# Side-chain chemistry of a minibinder against a Roseateles protein

A surface rich in glycine and alanine offers a binder few side chains to hold, so recognition must draw on the backbone and on the larger nonpolar and charged groups nearby. Such a site, built of strands and their adjoining loops, lies on a carboxypeptidase regulatory-like domain-containing protein from an unclassified Roseateles. All structures and binding effects described here are computed, and none has been tested by experiment.

The target sequence is: MRQNAAILALALMPMTVHAKCGELTYLLEGQIEDRSGRPAAGALVGASWMEGGQPAGPAIAVADRAGRYRLSVQFRPNDDMPLQGEACADRLDRVGVVAYLGRQRSTPIQVSISGIRQQLPKLRIDGASVSP

The starting minibinder, of 78 residues, is: QDGSKTLSIPLKFKPSYKDAKKFIKKKLKELVKKGLITEDTAEDAYDFMEEYIKRLLKKKGKEDDDDVVEVDVRINIA

Modelled complex:
């Protein structure tokens, strides 16, 4: 049992350390406009995504005076799928994005992600007010 | 530094759902006091984060105030 305990501890330790996937950082950028097509300075951008079938995030960003924002998304590849033979191959696939300016918001969109850096579609504040 | 800098602030902890809301609200107030976001932006952020946490709990079938959840939230200021 002593050898089995030592071997079990070593097997568990390398497996947990070596099987764990490092986070991937995605830089997602875009612009927000108000209803008049002007920059939505200070608008809030909210983003959400899935990791291994579970909700992940959220991430938020604040638009600058030109209505531009940058989201830094930390994605954790799923390391619980050894049966697929592709440990840590999971990548950020889709991101839900919505913007707010005061009591108004944009229509939420789902964006397909194809790279570590990506320009997102322009968002426009054009919906009804956000109610409590 | 608004347009050229992204400040990513992780909020990683295991609170009850009730305590998570209080902690997030407190952190957002700190950012307002530091001048990093406006009060209106903080209110929008709180509403967005609260809606997200509710969806997380509903998906797991847990709506108990005592349920422990892991919160890992990034706040980016560009």
């Amino acid at each position: 049992m002593r050898q089995n305990a030592a071997i079990l501890a070593l097997a568990l330790m390398p497996m947990t350390v070596h099987a764990k996937c490092g986070e991937l950082t995605y830089l997602l950028e875009g612009q927000i406009e108000d209803r008049s097509g002007r920059p939505a300075a200070g608008a809030l951008v909210g983003a959400s995504w899935m990791e291994g079938g579970q909700p992940a995030g959220p991430a938020i960003a604040v638009a600058d005076r030109a209505g531009r924002y940058r989201l830094s998304v930390q994605f954790r590849p799923n390391d619980d799928m050894p049966l697929q033979g592709e440990a840590c191959a999971d990548r950020l696939d889709r991101v839900g994005v919505v913007a707010y300016l005061g009591r108004q918001r944009s229509t939420p969109i789902q964006v397909s992600i194809s790279g570590i850096r990506q320009q997102l579609p322009k968002l426009r504040i054009d919906g009804a007010s956000v109610s409590p | 530094q608004d347009g050229s800098k992204t400040l990513s602030i992780p909020l990683k902890f295991k609170p009850s759902y009730k305590d998570a809301k209080k902690f997030i609200k407190k952190k957002l107030k700190e950012l307002v006091k530091k001048g990093l976001i406006t009060e209106d932006t903080a209110e929008d952020a709180y509403d967005f984060m609260e809606e997200y946490i509710k969806r997380l709990l509903k998906k797991k079938g847990k709506e108990d105030d005592d349920d422990v959840v892991e919160v890992d939230v990034r706040i980016n200021i560009a």

This design lays its second helix across the site and pairs its second strand with the target backbone at Ile60 and Val62. Each candidate carries one binder mutation and is compared with the parent, the best design up to that point.

## Alanine 78 to methionine

Mutating alanine 78 to methionine improves predicted binding. The terminal alanine only grazes target Val62 and Asp64, whereas methionine packs against target Tyr69 and Arg70 and forms a backbone hydrogen bond with Val62. The longer side chain probably secures the end of the paired strand. This candidate becomes the parent.

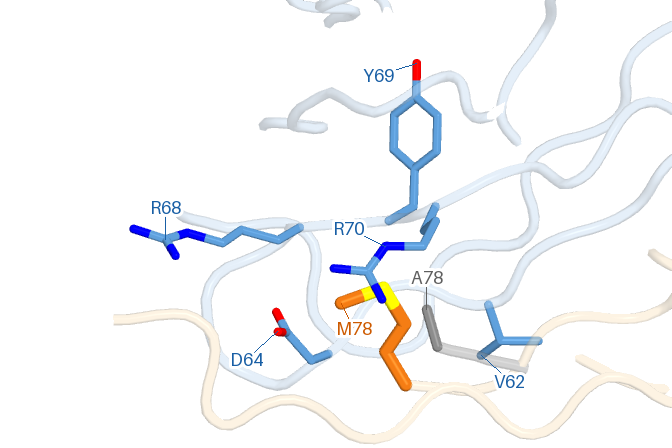
Alanine 78 (gray, the old side chain) to methionine (orange, the new), with target Val62, Asp64, Arg68, Tyr69 and Arg70 in blue. In every panel, a dashed line is a polar contact in that particular model; the text follows the consensus of the predictions, so the two can differ.

## Phenylalanine 48 to alanine

Computationally, the binder carrying phenylalanine 48 to alanine binds far less favorably than the parent. The ring extends from the helix onto target Gly46, Ala47, Pro58, Ile60, Val98 and Tyr100. A methyl group cannot cover this nonpolar patch, which may explain why the candidate has no reliable bound arrangement.

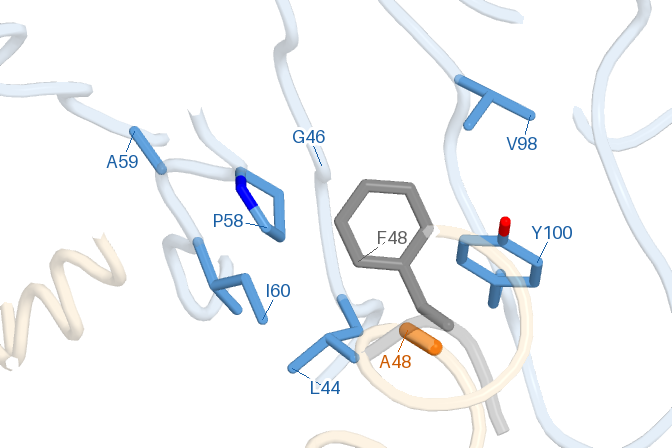
Phenylalanine 48 to alanine, with target Leu44, Gly46, Pro58, Ile60, Val98 and Tyr100.

## Aspartate 44 to phenylalanine

Next to the parent, the aspartate 44 to phenylalanine candidate is predicted to bind far worse. This helical aspartate lies against target Leu44 and Tyr100 and forms a salt bridge with Arg103. With phenylalanine, the binder cannot be placed with confidence, plausibly because a bulky, uncharged ring replaces a compact acid.

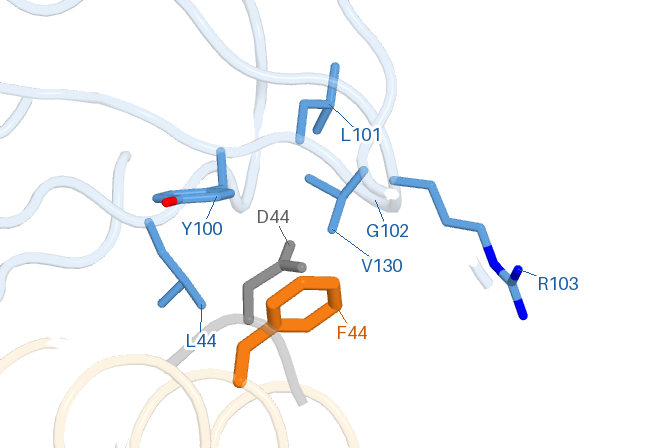
Aspartate 44 to phenylalanine, with target Leu44, Tyr100, Gly102 and Arg103.

## Glutamate 43 to lysine

Glutamate 43 to lysine is predicted to lower affinity. The glutamate, also on the helix, forms a salt bridge with target Arg103, while lysine finds no stable partner. The charge reversal removes an attraction and may add repulsion.

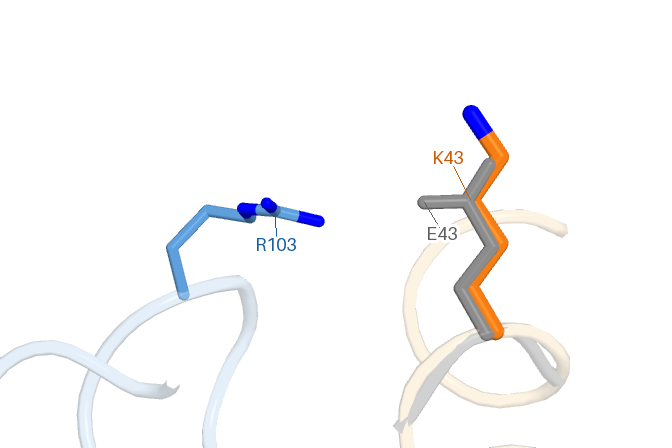
Glutamate 43 to lysine, with target Arg103.

## Isoleucine 37 to methionine

Under isoleucine 37 to methionine, the modeled interaction is essentially unaffected. Isoleucine packs from a loop against target Val62, which methionine only brushes. Small gains and losses elsewhere may cancel, and the parent is retained.

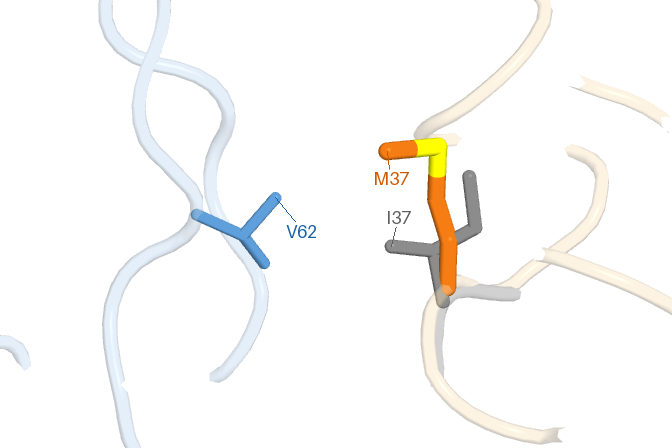
Isoleucine 37 to methionine, with target Val62.

## Aspartate 44 to glutamate

With aspartate 44 to glutamate, the binder is expected to grip the target less well. Although the charge that pairs with target Arg103 is preserved, no dependable complex emerges. Together with the phenylalanine result, this suggests that the space beside target Leu44 and Tyr100 suits a short side chain.

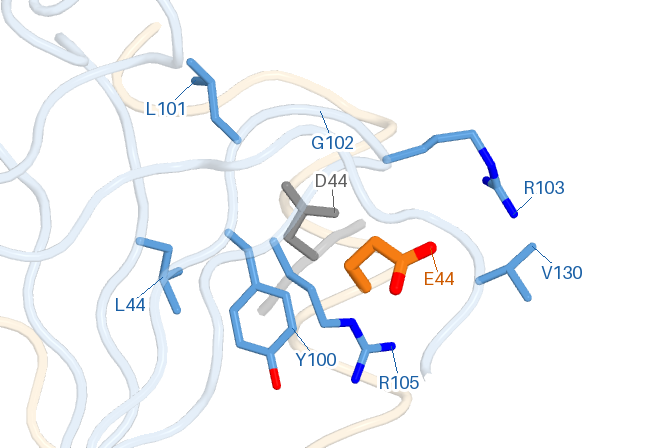
Aspartate 44 to glutamate, with target Leu44, Tyr100, Arg103 and Arg105.

## Tyrosine 52 to isoleucine

Mutating tyrosine 52 to isoleucine produces no clear shift in predicted binding. Tyrosine packs from the helix on target Gly57 and Pro58 and hydrogen-bonds to the Gly57 backbone. Isoleucine loses that bond but keeps the packing and adds target Ser48. Nonpolar coverage may suffice here, although contacts elsewhere also rearrange. The parent keeps its tyrosine.

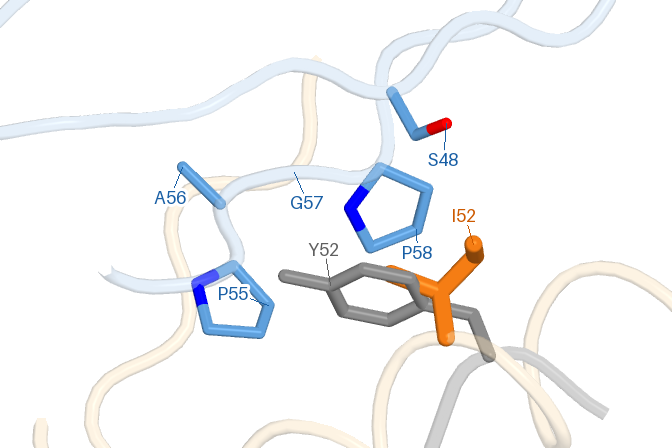
Tyrosine 52 to isoleucine, with target Ser48, Pro55, Ala56, Gly57 and Pro58.

## Alanine 45 to leucine

In the calculations, alanine 45 to leucine compares unfavorably with the parent. Alanine sits against target Leu44, and with leucine the binder's position becomes uncertain. The helix probably approaches too closely here to accommodate the larger group.

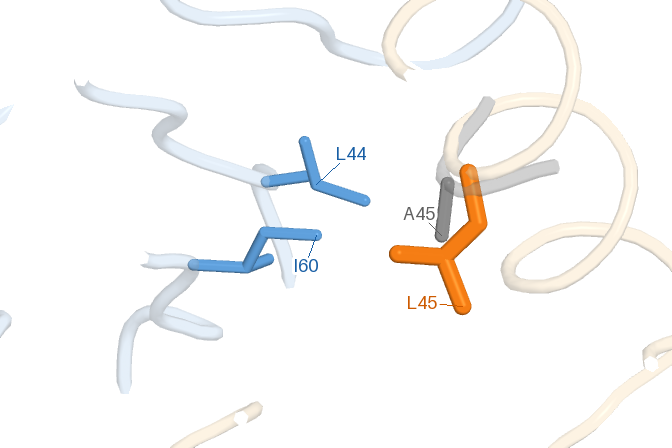
Alanine 45 to leucine, with target Leu44 and Ile60.

## Arginine 74 to lysine

Relative to the parent, the arginine 74 to lysine candidate is predicted to bind worse. Both strand residues pair with the backbone of target Ile60 and pack against Gln74. A hydrogen bond from binder Thr6 to target Arg70 disappears, but other contacts form, leaving the decline without a clear explanation.

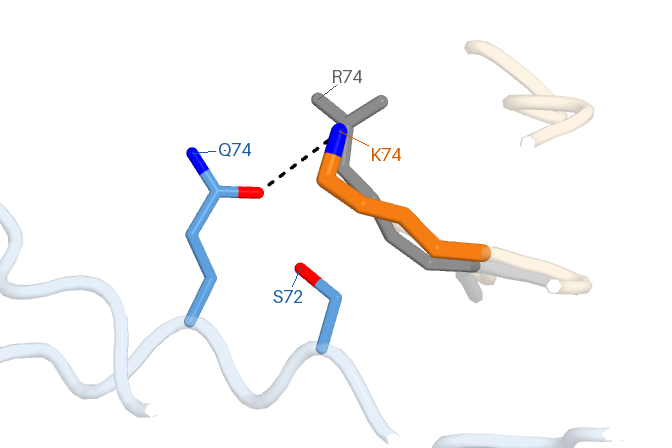
Arginine 74 to lysine, with target Ser72 and Gln74.

## Isoleucine 75 to threonine

Isoleucine 75 to threonine is computed to lower affinity sharply. Isoleucine packs from the strand against target Ile60, and the threonine candidate yields no trustworthy bound structure. Threonine retains the branching that suits a strand, so its smaller size and polar hydroxyl are the likelier causes.

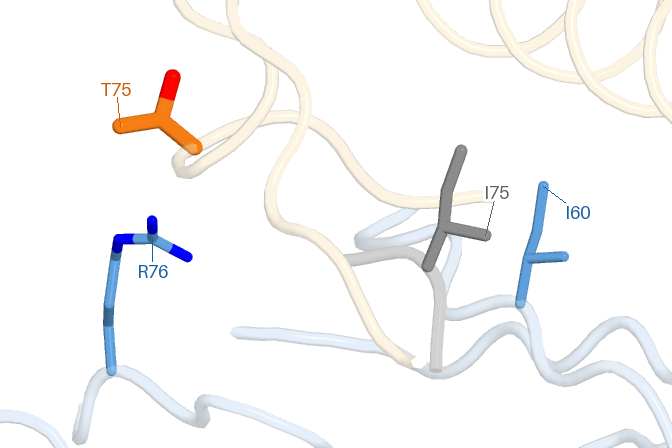
Isoleucine 75 to threonine, laid onto the parent's pose, with target Ile60 and Arg76.

## Lysine 59 to tyrosine

Under lysine 59 to tyrosine, the modeled interaction is strongly favored. Lysine contacts only target Pro55, whereas tyrosine packs on Gln54 and Pro55 and hydrogen-bonds to the backbone of Gly53. A flat ring with a polar tip seems well matched to this stretch of exposed backbone. Further along the helix, binder Asp44 gains contacts with target Leu101 and the Arg103 backbone. This candidate, which retains Met78, becomes the parent.

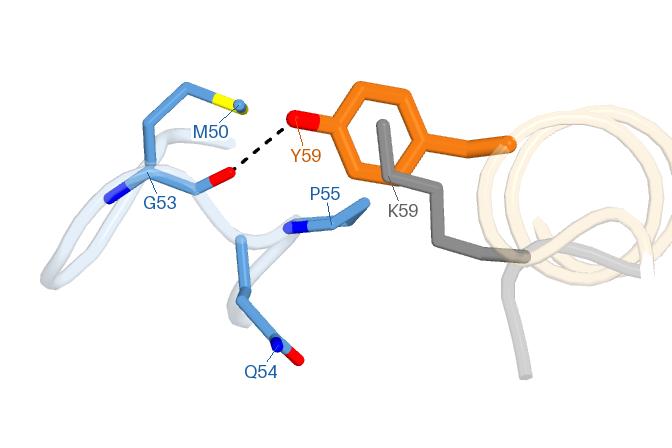
Lysine 59 to tyrosine, with target Met50, Gly53, Gln54 and Pro55.

## Glutamate 50 to proline

With glutamate 50 to proline, the predicted grip on the target is far weaker. The glutamate makes no persistent target contact, yet its replacement leaves no credible complex. Proline lacks the amide hydrogen needed within a helix and probably distorts the segment carrying binder Phe48 and Tyr52.

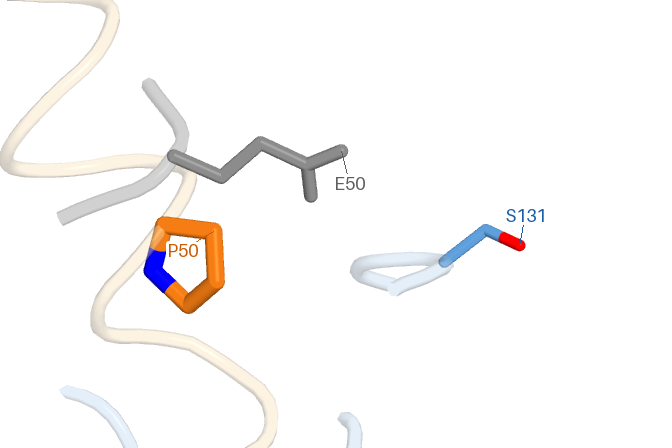
Glutamate 50 to proline, with target Ser131.

## Glutamine 1 to aspartate

Mutating glutamine 1 to aspartate leaves predicted binding about the same. Neither residue engages the target steadily from the binder's amino terminus, and the mutation is not carried forward.

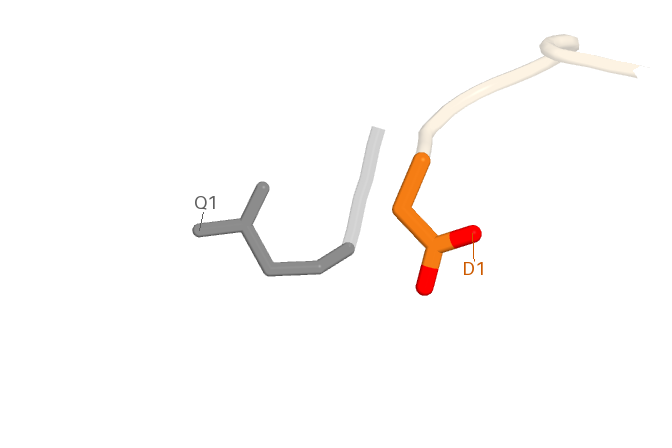
Glutamine 1 to aspartate, with no target residue close enough to be drawn.

## Phenylalanine 48 to tyrosine

Computationally, phenylalanine 48 to tyrosine compares very unfavorably with the parent. The ring keeps most of its packing and gains a hydrogen bond to the backbone of target Ala47, but binder Asp44 and Asp47 lose contact with target Leu101 and Tyr100, respectively. Burying the hydroxyl may cost more than the new bond returns. With the alanine result, this points to a need for both bulk and nonpolar character.

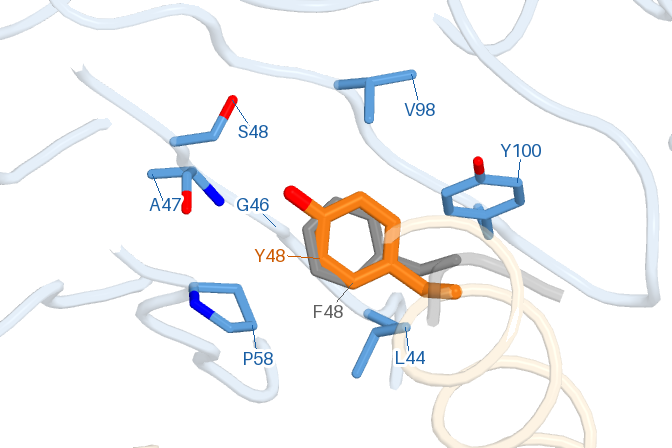
Phenylalanine 48 to tyrosine, with target Gly46, Ala47, Pro58, Val98 and Tyr100.

## Asparagine 76 to valine

Next to the parent, the asparagine 76 to valine candidate is predicted to bind better. Both residues pair with the backbone of target Ile60 and Val62, but valine packs against Arg70 where asparagine hydrogen-bonds to its backbone. Valine's preference for strands may steady the pairing. Binder Ser4 also gains a hydrogen bond to target Arg70, and binder Glu43 regains its salt bridge with Arg103. Val76 joins Tyr59 and Met78 in the new parent.

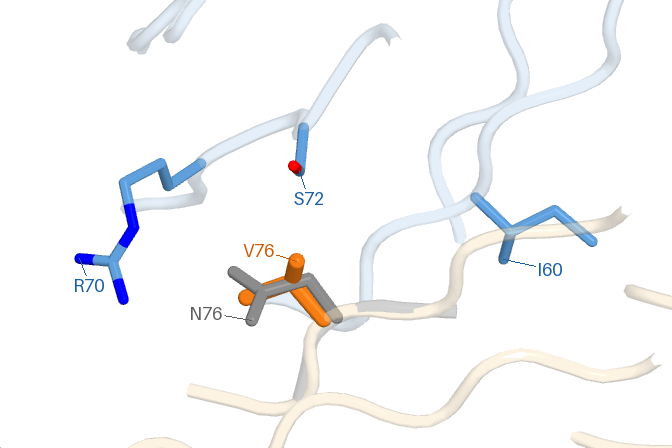
Asparagine 76 to valine, with target Ile60, Arg70 and Ser72.

## Alanine 45 to glutamate

Alanine 45 to glutamate is predicted to reduce affinity. Glutamate keeps the contact with target Leu44 and reaches Ile60, but places a charge among nonpolar groups, and the salt bridge from binder Glu43 to target Arg103 is lost. Since leucine also fares worse, size is the likely common cause.

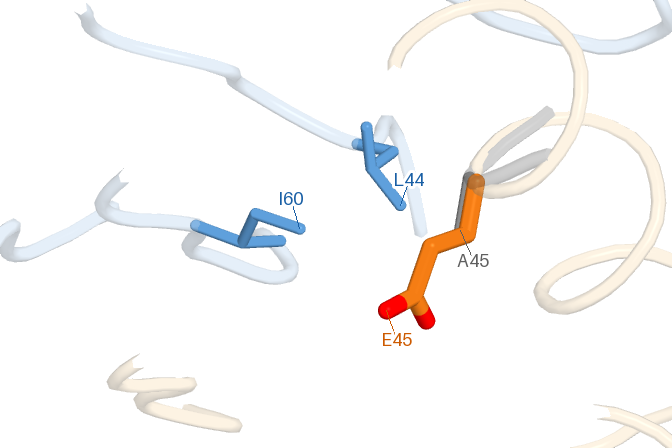
Alanine 45 to glutamate, with target Leu44 and Ile60.

## Valine 76 to methionine

Under valine 76 to methionine, the modeled interaction is strongly disfavored. Methionine preserves the backbone pairing and extends its packing from target Arg70 to Leu71 and Ser72, but binder Asp2 and Ser4 lose their polar contacts with Arg70. Added contact evidently need not help, and compact, branched valine appears to suit this strand position better than either methionine or asparagine.

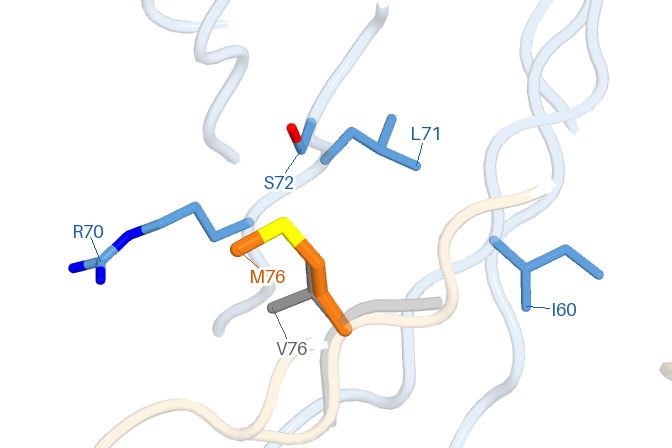
Valine 76 to methionine, with target Ile60, Arg70, Leu71 and Ser72.

## The resulting design and what the target favors

The best design combines alanine 78 to methionine, lysine 59 to tyrosine and asparagine 76 to valine. It has a confidently modeled interface and is predicted to bind far better than the starting design.

Its sequence is: QDGSKTLSIPLKFKPSYKDAKKFIKKKLKELVKKGLITEDTAEDAYDFMEEYIKRLLKYKGKEDDDDVVEVDVRIVIM

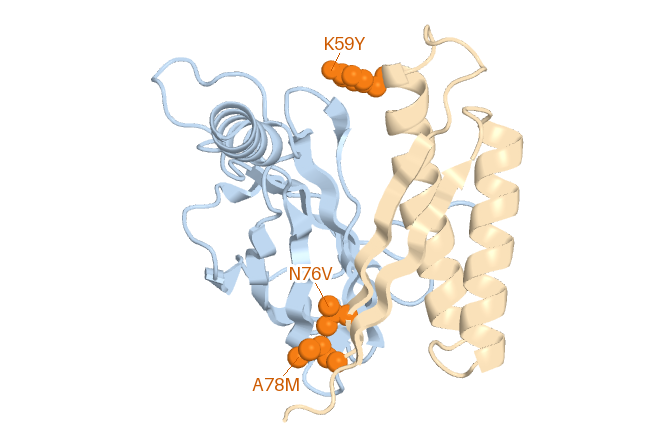
The final complex, with the target in pale blue, the binder in pale orange and side chains that differ from the start as orange spheres.

The predictions favor a nonpolar center, with binder Phe48 covering the patch from target Gly46 to Tyr100, binder Ile75 against target Ile60, and a small alanine at binder position 45. Beside target Arg103 they favor acids, namely Glu43 and the short Asp44. The paired strand does best with Arg74, a branched Val76 and a long Met78 reaching target Tyr69 and Arg70. Tyrosine at binder position 59 suits the backbone around target Gly53, while positions 1, 37 and 52 tolerate the substitutions examined.

The same predictions argue against shrinking or hydroxylating the binder's Phe48, enlarging positions 44 or 45, reversing the charge at 43, making 75 polar, lengthening 76, or placing proline within the binding helix.